The target is dihydroneopterin aldolase from Alphaproteobacteria.

Target sequence: MNQQTPDSRPDFSSSTRGLRHVFVNRLAVEASIGIHPHEREIKQTIWLTIDAGVLEDSATPEAIGDVVCYENMSKIAVAMASDGHIDLVETLAERIADRLMQDPRLIQIRVQIEKPQAIEQAASVGIAISRLRG

Starting binder: QALSKEEKEQAYKIGIKVGKQVIKEQPNNKARKAVHSFMYKLEELLENPEATAGQVAEIFLKFREKIAALQ

The predicted pose of the binder on its target:
């Protein structure tokens, strides 16, 4: 008996479309983000989750330079999250998605940003956006 | 009775300094959440033209009590 799955993560892999799922879960960054005045003065931890559907090469990767997708995605996301003050988490998510989708091998992406310190009664709050090439 | 603009600015600056010190001394998620809740309440109060020193003191006192309880 197949019931609803507890994992809500979208399926980003597809053998029919030649996609491999590359991901980063809850990458922690100290960011200056938010619309309240104190949020410009006191950095808060945010969690970045990125899911990417990436075109598979015709063979397994054989050169070190060919493959480091999740490390490069992480470096880019951290740099963008750490660069100055950002009023809205939506803006940061859209900028990260736009920047990462400049790589034509990225066919689809989901970017989620959580603020685990913003609301006292919540474990975290945040947003997620999705982009599909084309 | 009502705080001047300069007094409100000073109250805000003190709130920032206290919040940062708490985070430094207790670098944990509960303390960080409490600091954000405190600053939100302080900021909301200071937008009120009729905010008083007594109201500011009450917000600081409740914050201090909350941080002490987190031990």

All the structures and binding effects here come from computation, not measurement.

We begin with glutamate in place of the binder's Arg32, in helix 2, and arginine in place of Lys66, in helix 3. The pair is predicted to strengthen binding, and this design becomes the running best. Arg32 formed a salt bridge with the target's Glu30. Glutamate faces a like charge there, but hydrogen-bonds to the target's Gln117 and Thr45, backbone included, which may more than compensate. Arg66 keeps the salt bridge to target Glu120.

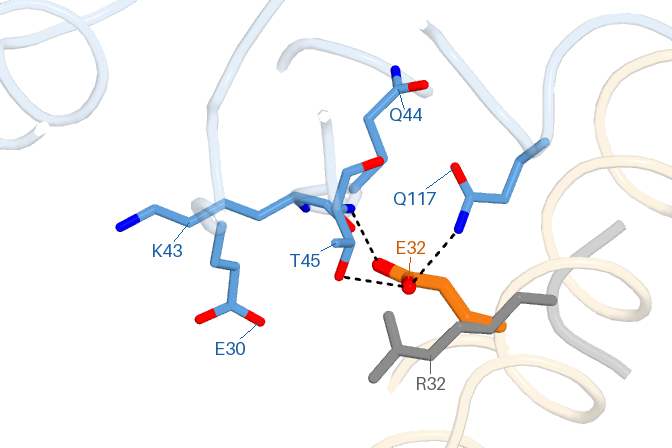
Glutamate in place of Arg32 near target Glu30, Thr45 and Gln117, with the old side chain gray, the new one orange and target residues blue. These views use one predicted model apiece and draw its polar contacts as dashes; a bond that most other predictions lack is treated as absent in the text.

Next come phenylalanine in place of Tyr12 and asparagine in place of Ile16, both in helix 1, with glycine in place of Glu32. Computed binding drops sharply. Phe12 still lies against the target's Pro37 and His38, without tyrosine's hydrogen bonding. Asn16 loses the target's His38 and Ile42, and glycine has no side chain to bond with Thr45.

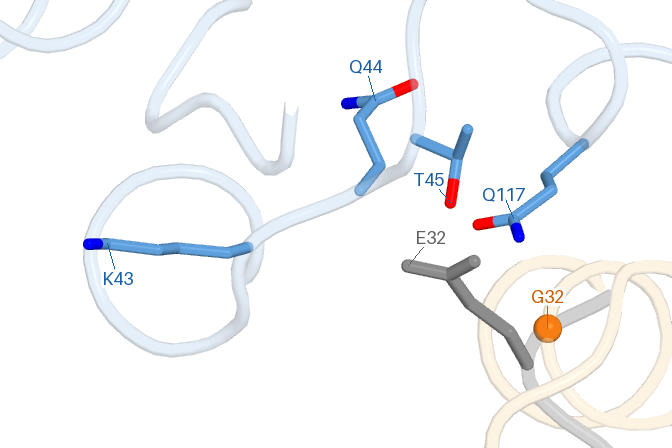
Glycine in place of Glu32, with target Gln44, Thr45 and Gln117.

With leucine in place of Ile14 in helix 1 and glycine in place of Met39 in helix 2, predicted affinity decreases. Position 14 has no lasting target contact either way. Methionine rested on the target's His38, which glycine only grazes, though we cannot separate the two effects.

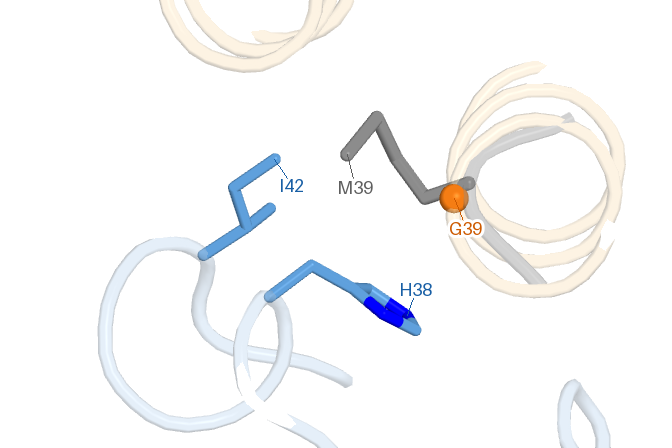
Glycine in place of Met39, with target His38 and Ile42.

Now we put phenylalanine in place of Tyr12, tyrosine in place of Ile23 in helix 1, and aspartate in place of Glu43 in helix 2. Computed binding goes up, making this the running best. Ile23 scarcely reached the target's Ile42; tyrosine packs against it and hydrogen-bonds to the backbone of target Lys43, a plausible source of the gain. Phe12 adds contact with target Glu41, while Asp43 preserves the hydrogen bonds to His38.

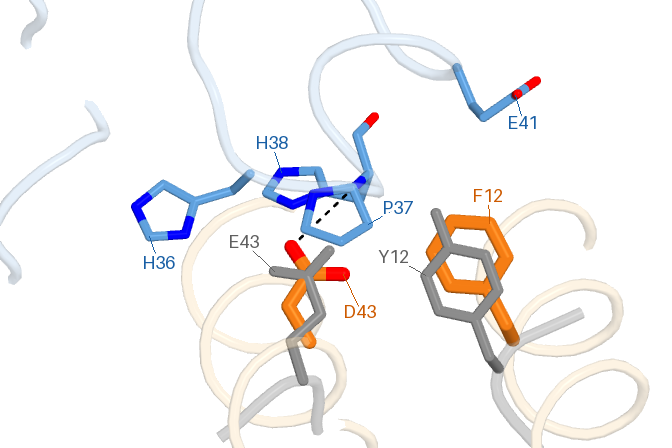
Aspartate in place of Glu43 and phenylalanine in place of Tyr12, with target Pro37, His38 and Glu41.

Proline in place of Phe12, phenylalanine in place of Glu32 and isoleucine in place of Val35 in helix 2 are predicted to weaken binding greatly. No reliable bound structure emerges, so explanations are tentative. Proline may disturb helix 1, and phenylalanine cannot supply glutamate's hydrogen bonds to target Thr45.

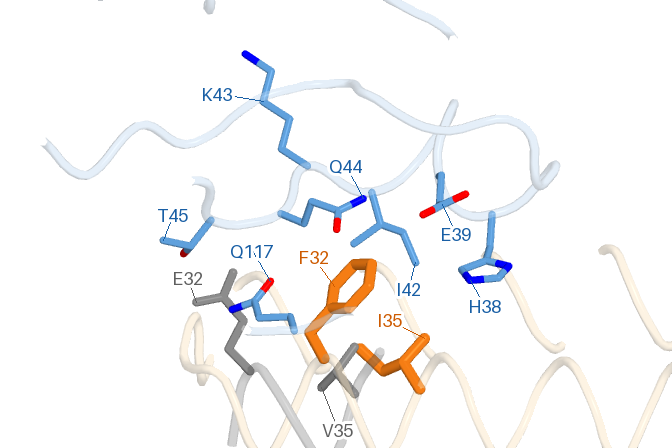
Phenylalanine in place of Glu32 and isoleucine in place of Val35, with target Ile42, Thr45 and Gln117.

Take asparagine in place of Ile16, leucine in place of Tyr40 in helix 2, and glutamine in place of Asp43. Predicted affinity falls steeply, and the binder's placement is uncertain. All the replaced residues touched the target's His38, and Tyr40 also hydrogen-bonded to target Glu39, which a leucine side chain cannot do.

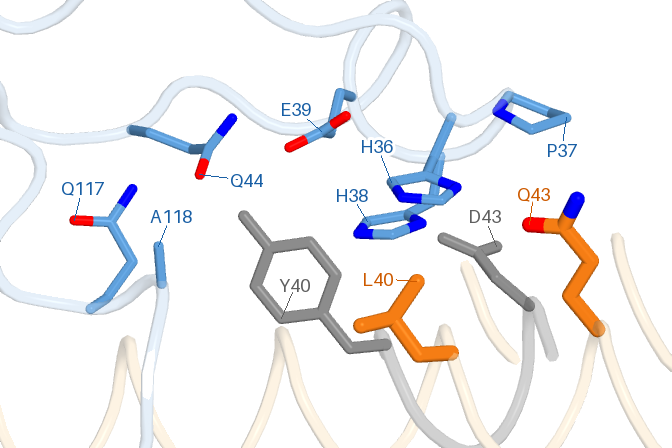
Leucine in place of Tyr40 and glutamine in place of Asp43, with target His36, His38 and Glu39.

What about arginine in place of Glu32 and lysine in place of Arg66? Computed binding goes down. The salt bridge to target Glu30 returns and the one to Glu120 persists, but the hydrogen bonds from position 32 to Thr45 and Gln117 vanish. Those bonds may matter more than pairing charges.

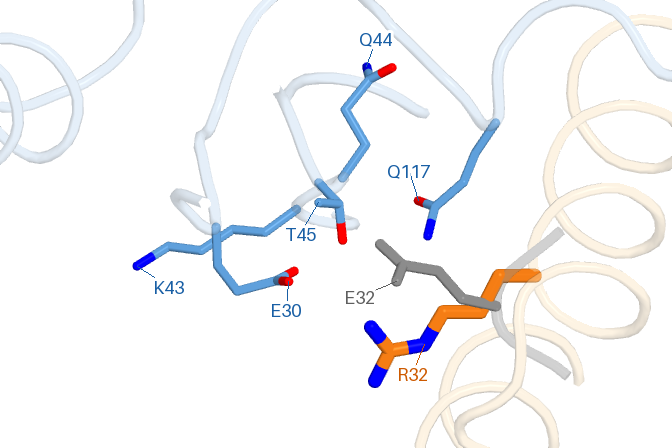
Arginine in place of Glu32, with target Glu30, Thr45 and Gln117.

The next design has serine in place of Phe12, phenylalanine in place of Asp43 and asparagine in place of Arg66. Predicted affinity decreases greatly, with no dependable pose to inspect. Chemically, this removes a ring from the target's Pro37, a hydrogen-bonding partner from His38 and a countercharge from Glu120.

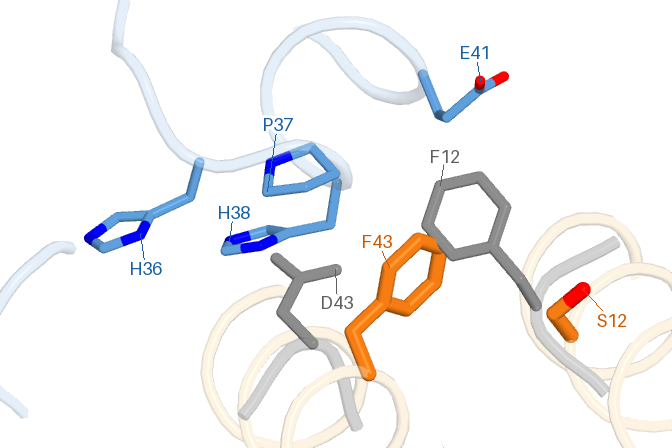
Phenylalanine in place of Asp43 and serine in place of Phe12, with target Pro37, His38 and Glu41.

Methionine in place of Phe12, valine in place of Ile16 and phenylalanine in place of Met39 bring a large fall in computed binding. The complex cannot be modelled with confidence. All three positions touched the target's His38 and all stay hydrophobic, so shape probably matters here too.

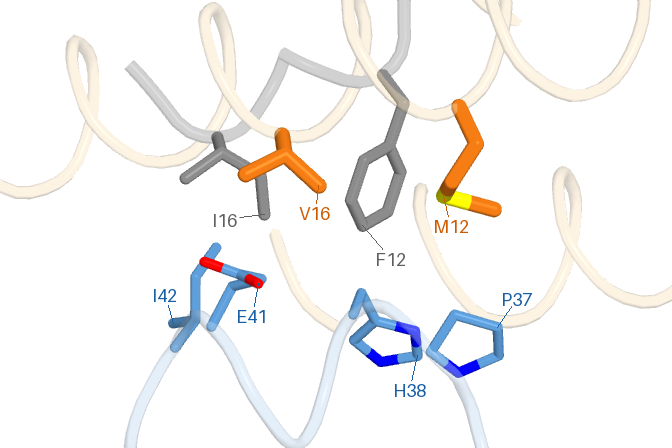
Valine in place of Ile16 and methionine in place of Phe12, with target Pro37, His38 and Ile42.

Along helix 2, we try valine in place of Lys33, histidine in place of Tyr40 and tyrosine in place of Asp43. This is predicted to weaken binding severely. Lysine hydrogen-bonded to the target's loop backbone at Pro116, Glu120 and Ala122, whereas valine offers only nonpolar contact. His40 loses the bond to target Glu39, and Tyr43 loses those to His38.

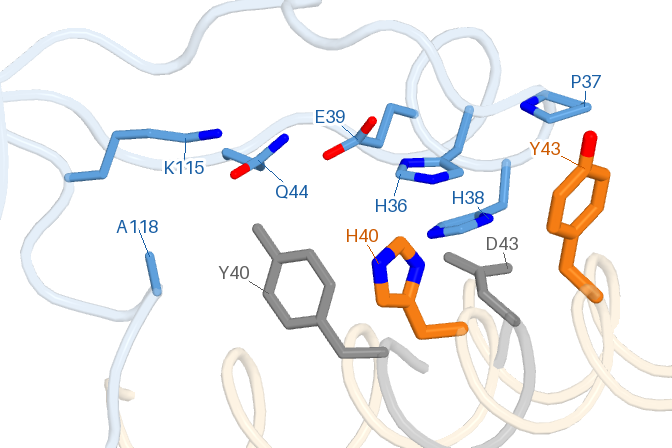
Histidine in place of Tyr40 and tyrosine in place of Asp43, with target His36, His38 and Glu39.

With isoleucine in place of Glu32 and asparagine in place of Tyr40, computed binding goes far down. Isoleucine touches the target's Gln117 but abandons Thr45. Tyrosine spanned the target's His36, His38, Glu39 and Ala118; asparagine, apparently too short, only brushes the histidines.

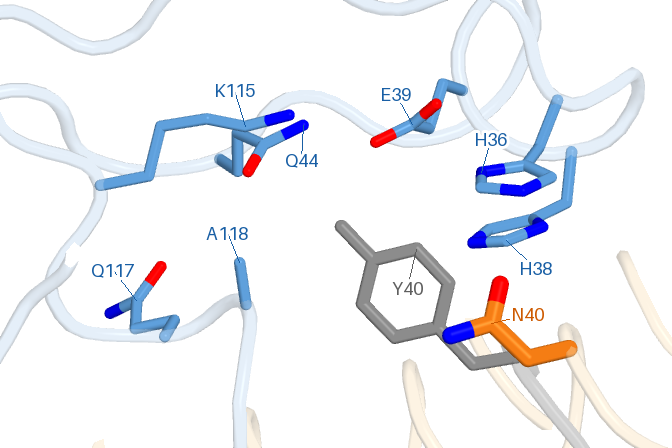
Asparagine in place of Tyr40, with target His36, His38, Glu39 and Ala118.

Now consider serine in place of Ile16, serine in place of Glu32 and glutamine in place of Asp43. Predicted affinity is much lower. Ser16 loses the target's His38 and Ile42, and Ser32 bonds to Gln117 but misses Thr45. Gln43 still bonds to the backbone of His38, though no longer to its ring.

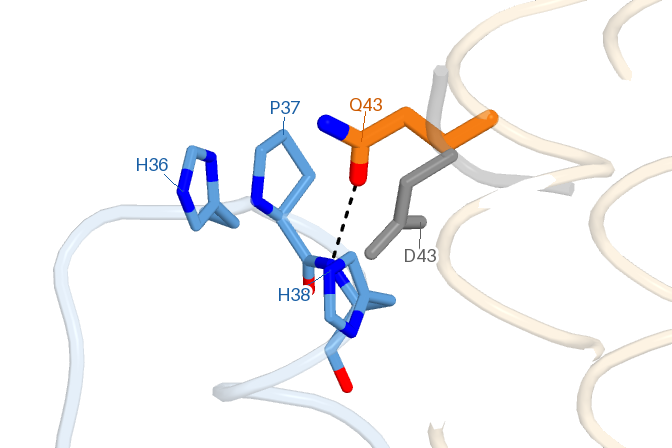
Glutamine in place of Asp43, with target His36, Pro37 and His38.

Arginine in place of Lys20 in helix 1, alanine in place of Lys33 and tyrosine in place of Asp43 are predicted to weaken binding markedly. Arg20 gains a salt bridge to the target's Glu41 but leaves Ile42. Alanine gives up lysine's bonds to the target backbone and Tyr43 loses His38, losses that probably outweigh the new bridge.

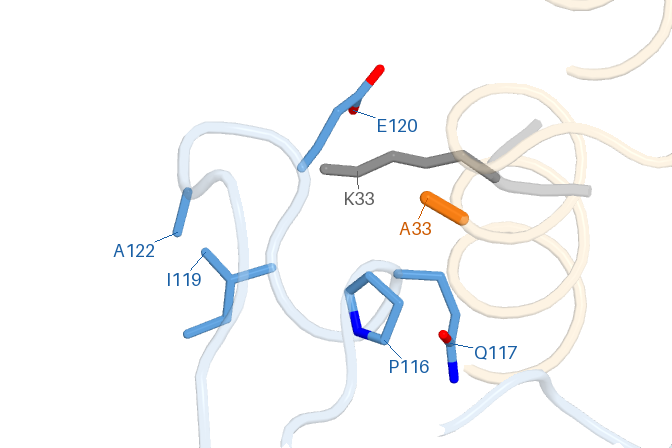
Alanine in place of Lys33, with target Pro116, Glu120 and Ala122.

For arginine in place of Phe12 and aspartate in place of Glu32, computed binding drops steeply, and no trustworthy pose is found. Arginine puts a charge where a ring covered the target's Pro37. Aspartate keeps glutamate's charge but may fall short of target Thr45.

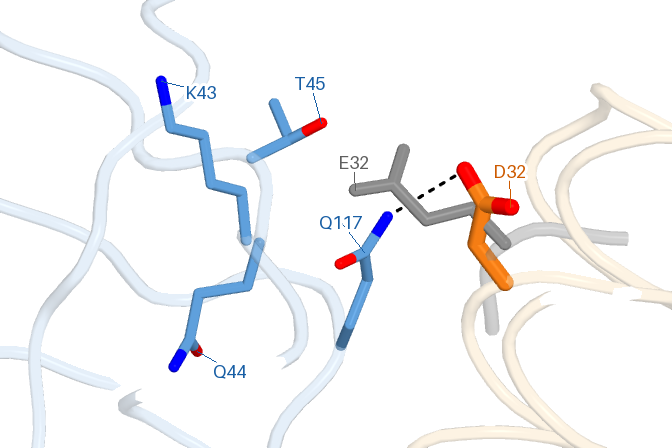
Aspartate in place of Glu32, with target Gln44, Thr45 and Gln117.

Then come leucine in place of Tyr23, tyrosine in place of Glu32 and arginine in place of Tyr40. Predicted affinity decreases sharply. Leucine hardly reaches the target's Ile42 and drops the bond to Lys43, while Tyr32 loses Thr45. Arg40 hydrogen-bonds to the target's His36 but gives up Glu39 and Ala118.

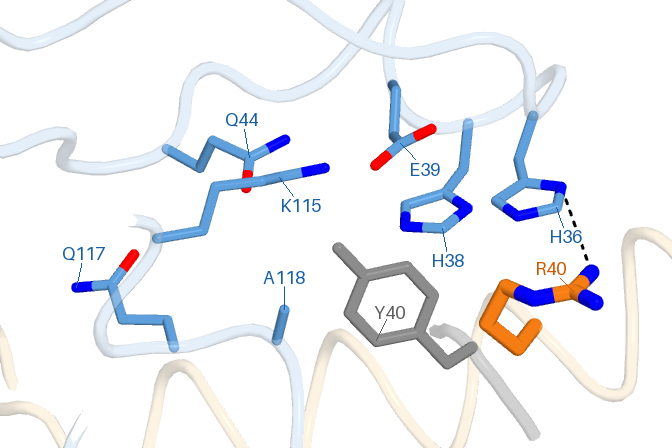
Arginine in place of Tyr40, with target His36, Glu39 and Ala118.

With arginine in place of Glu32, leucine in place of Met39 and lysine in place of Arg66, computed binding falls a long way. Arg32 again trades the target's Thr45 for Glu30, and Lys66 holds Glu120. That pair cost less on its own, which implicates leucine. Yet leucine retains target His38 and adds Ile42, so its contacts do not explain the difference.

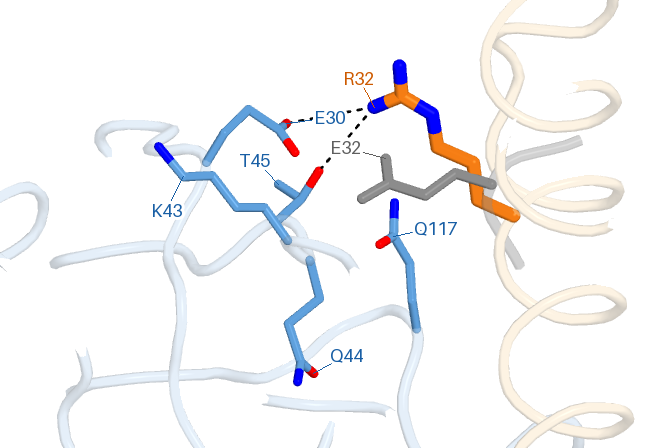
Arginine in place of Glu32, with target Glu30, Thr45 and Gln117.

Arginine in place of Ile16, together with aspartate in place of Glu32, is predicted to weaken binding greatly, leaving the pose unresolved. A long, charged side chain may fit poorly against the target's His38 and Ile42, where isoleucine sat, and aspartate may again lack reach.

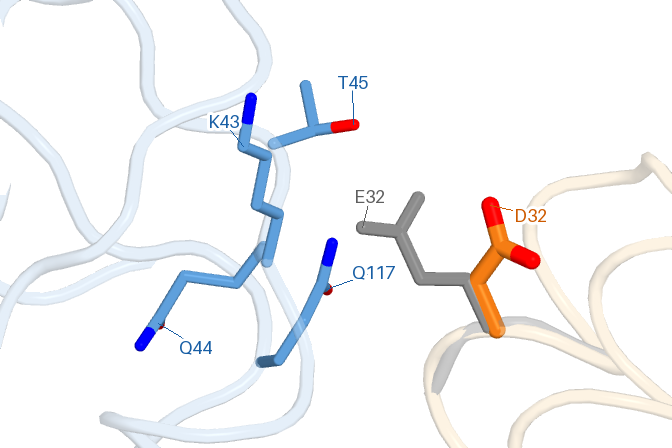
Aspartate in place of Glu32, laid onto the earlier design's pose, with target Thr45 and Gln117.

Now we put tryptophan in place of Tyr23, glutamine in place of Asn29 in helix 2, and glycine in place of Met39. Predicted affinity increases, and this becomes the running best. Tryptophan gives up tyrosine's hydrogen bond but spreads across the target's Glu30, Ile42 and Lys43. Gln29 makes only glancing contacts. Gly39, part of a setback earlier, here hydrogen-bonds through its backbone to target His38, and the binder's Val35 and Leu46 settle against Ile42 and Pro37 respectively. The fit may be closer, but no single substitution can claim the credit.

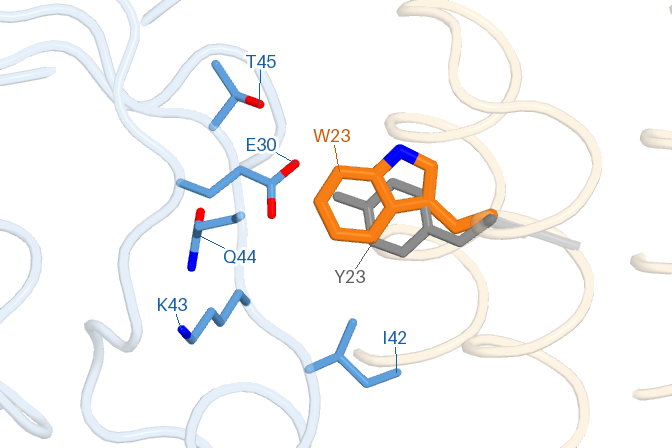
Tryptophan in place of Tyr23, with target Glu30, Ile42 and Lys43.

That design is the best overall, with a confidently modelled interface and predicted binding far stronger than at the start.

Final binder: QALSKEEKEQAFKIGIKVGKQVWKEQPNQKAEKAVHSFGYKLDELLENPEATAGQVAEIFLKFRERIAALQ

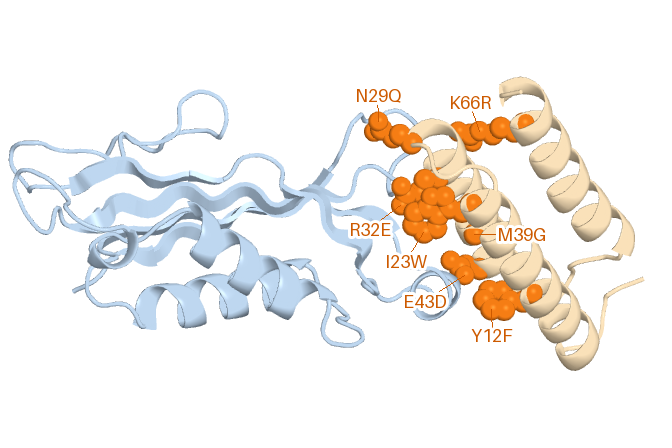
The whole final complex, with the target pale blue, the binder pale orange and side chains that differ from the start as orange spheres.

So what does this target want? Along its stretch from His36 to Lys43, the predictions favor hydrophobic cover from the binder's Phe12, Ile16 and a large aromatic at 23, with Lys20 bonding to the backbone of target Glu41. They favor tyrosine at binder position 40, reaching target Glu39, and a carboxylate at 43, bonding to His38. Glycine at 39 suits the final design but seems to depend on its surroundings.

Elsewhere, the predictions favor glutamate at binder position 32 for the target's Thr45 and Gln117, lysine at 33 for the loop backbone from Pro116 to Ala122, and a positive charge at 66 for Glu120. Since substitutions came in groups, individual preferences remain inferences. The modelled results argue against small or charged residues at binder positions 12 and 16, aromatics at 43, replacing Glu32, Lys33 or Tyr40, and gaining a salt bridge at the expense of hydrogen bonds to the target's backbone.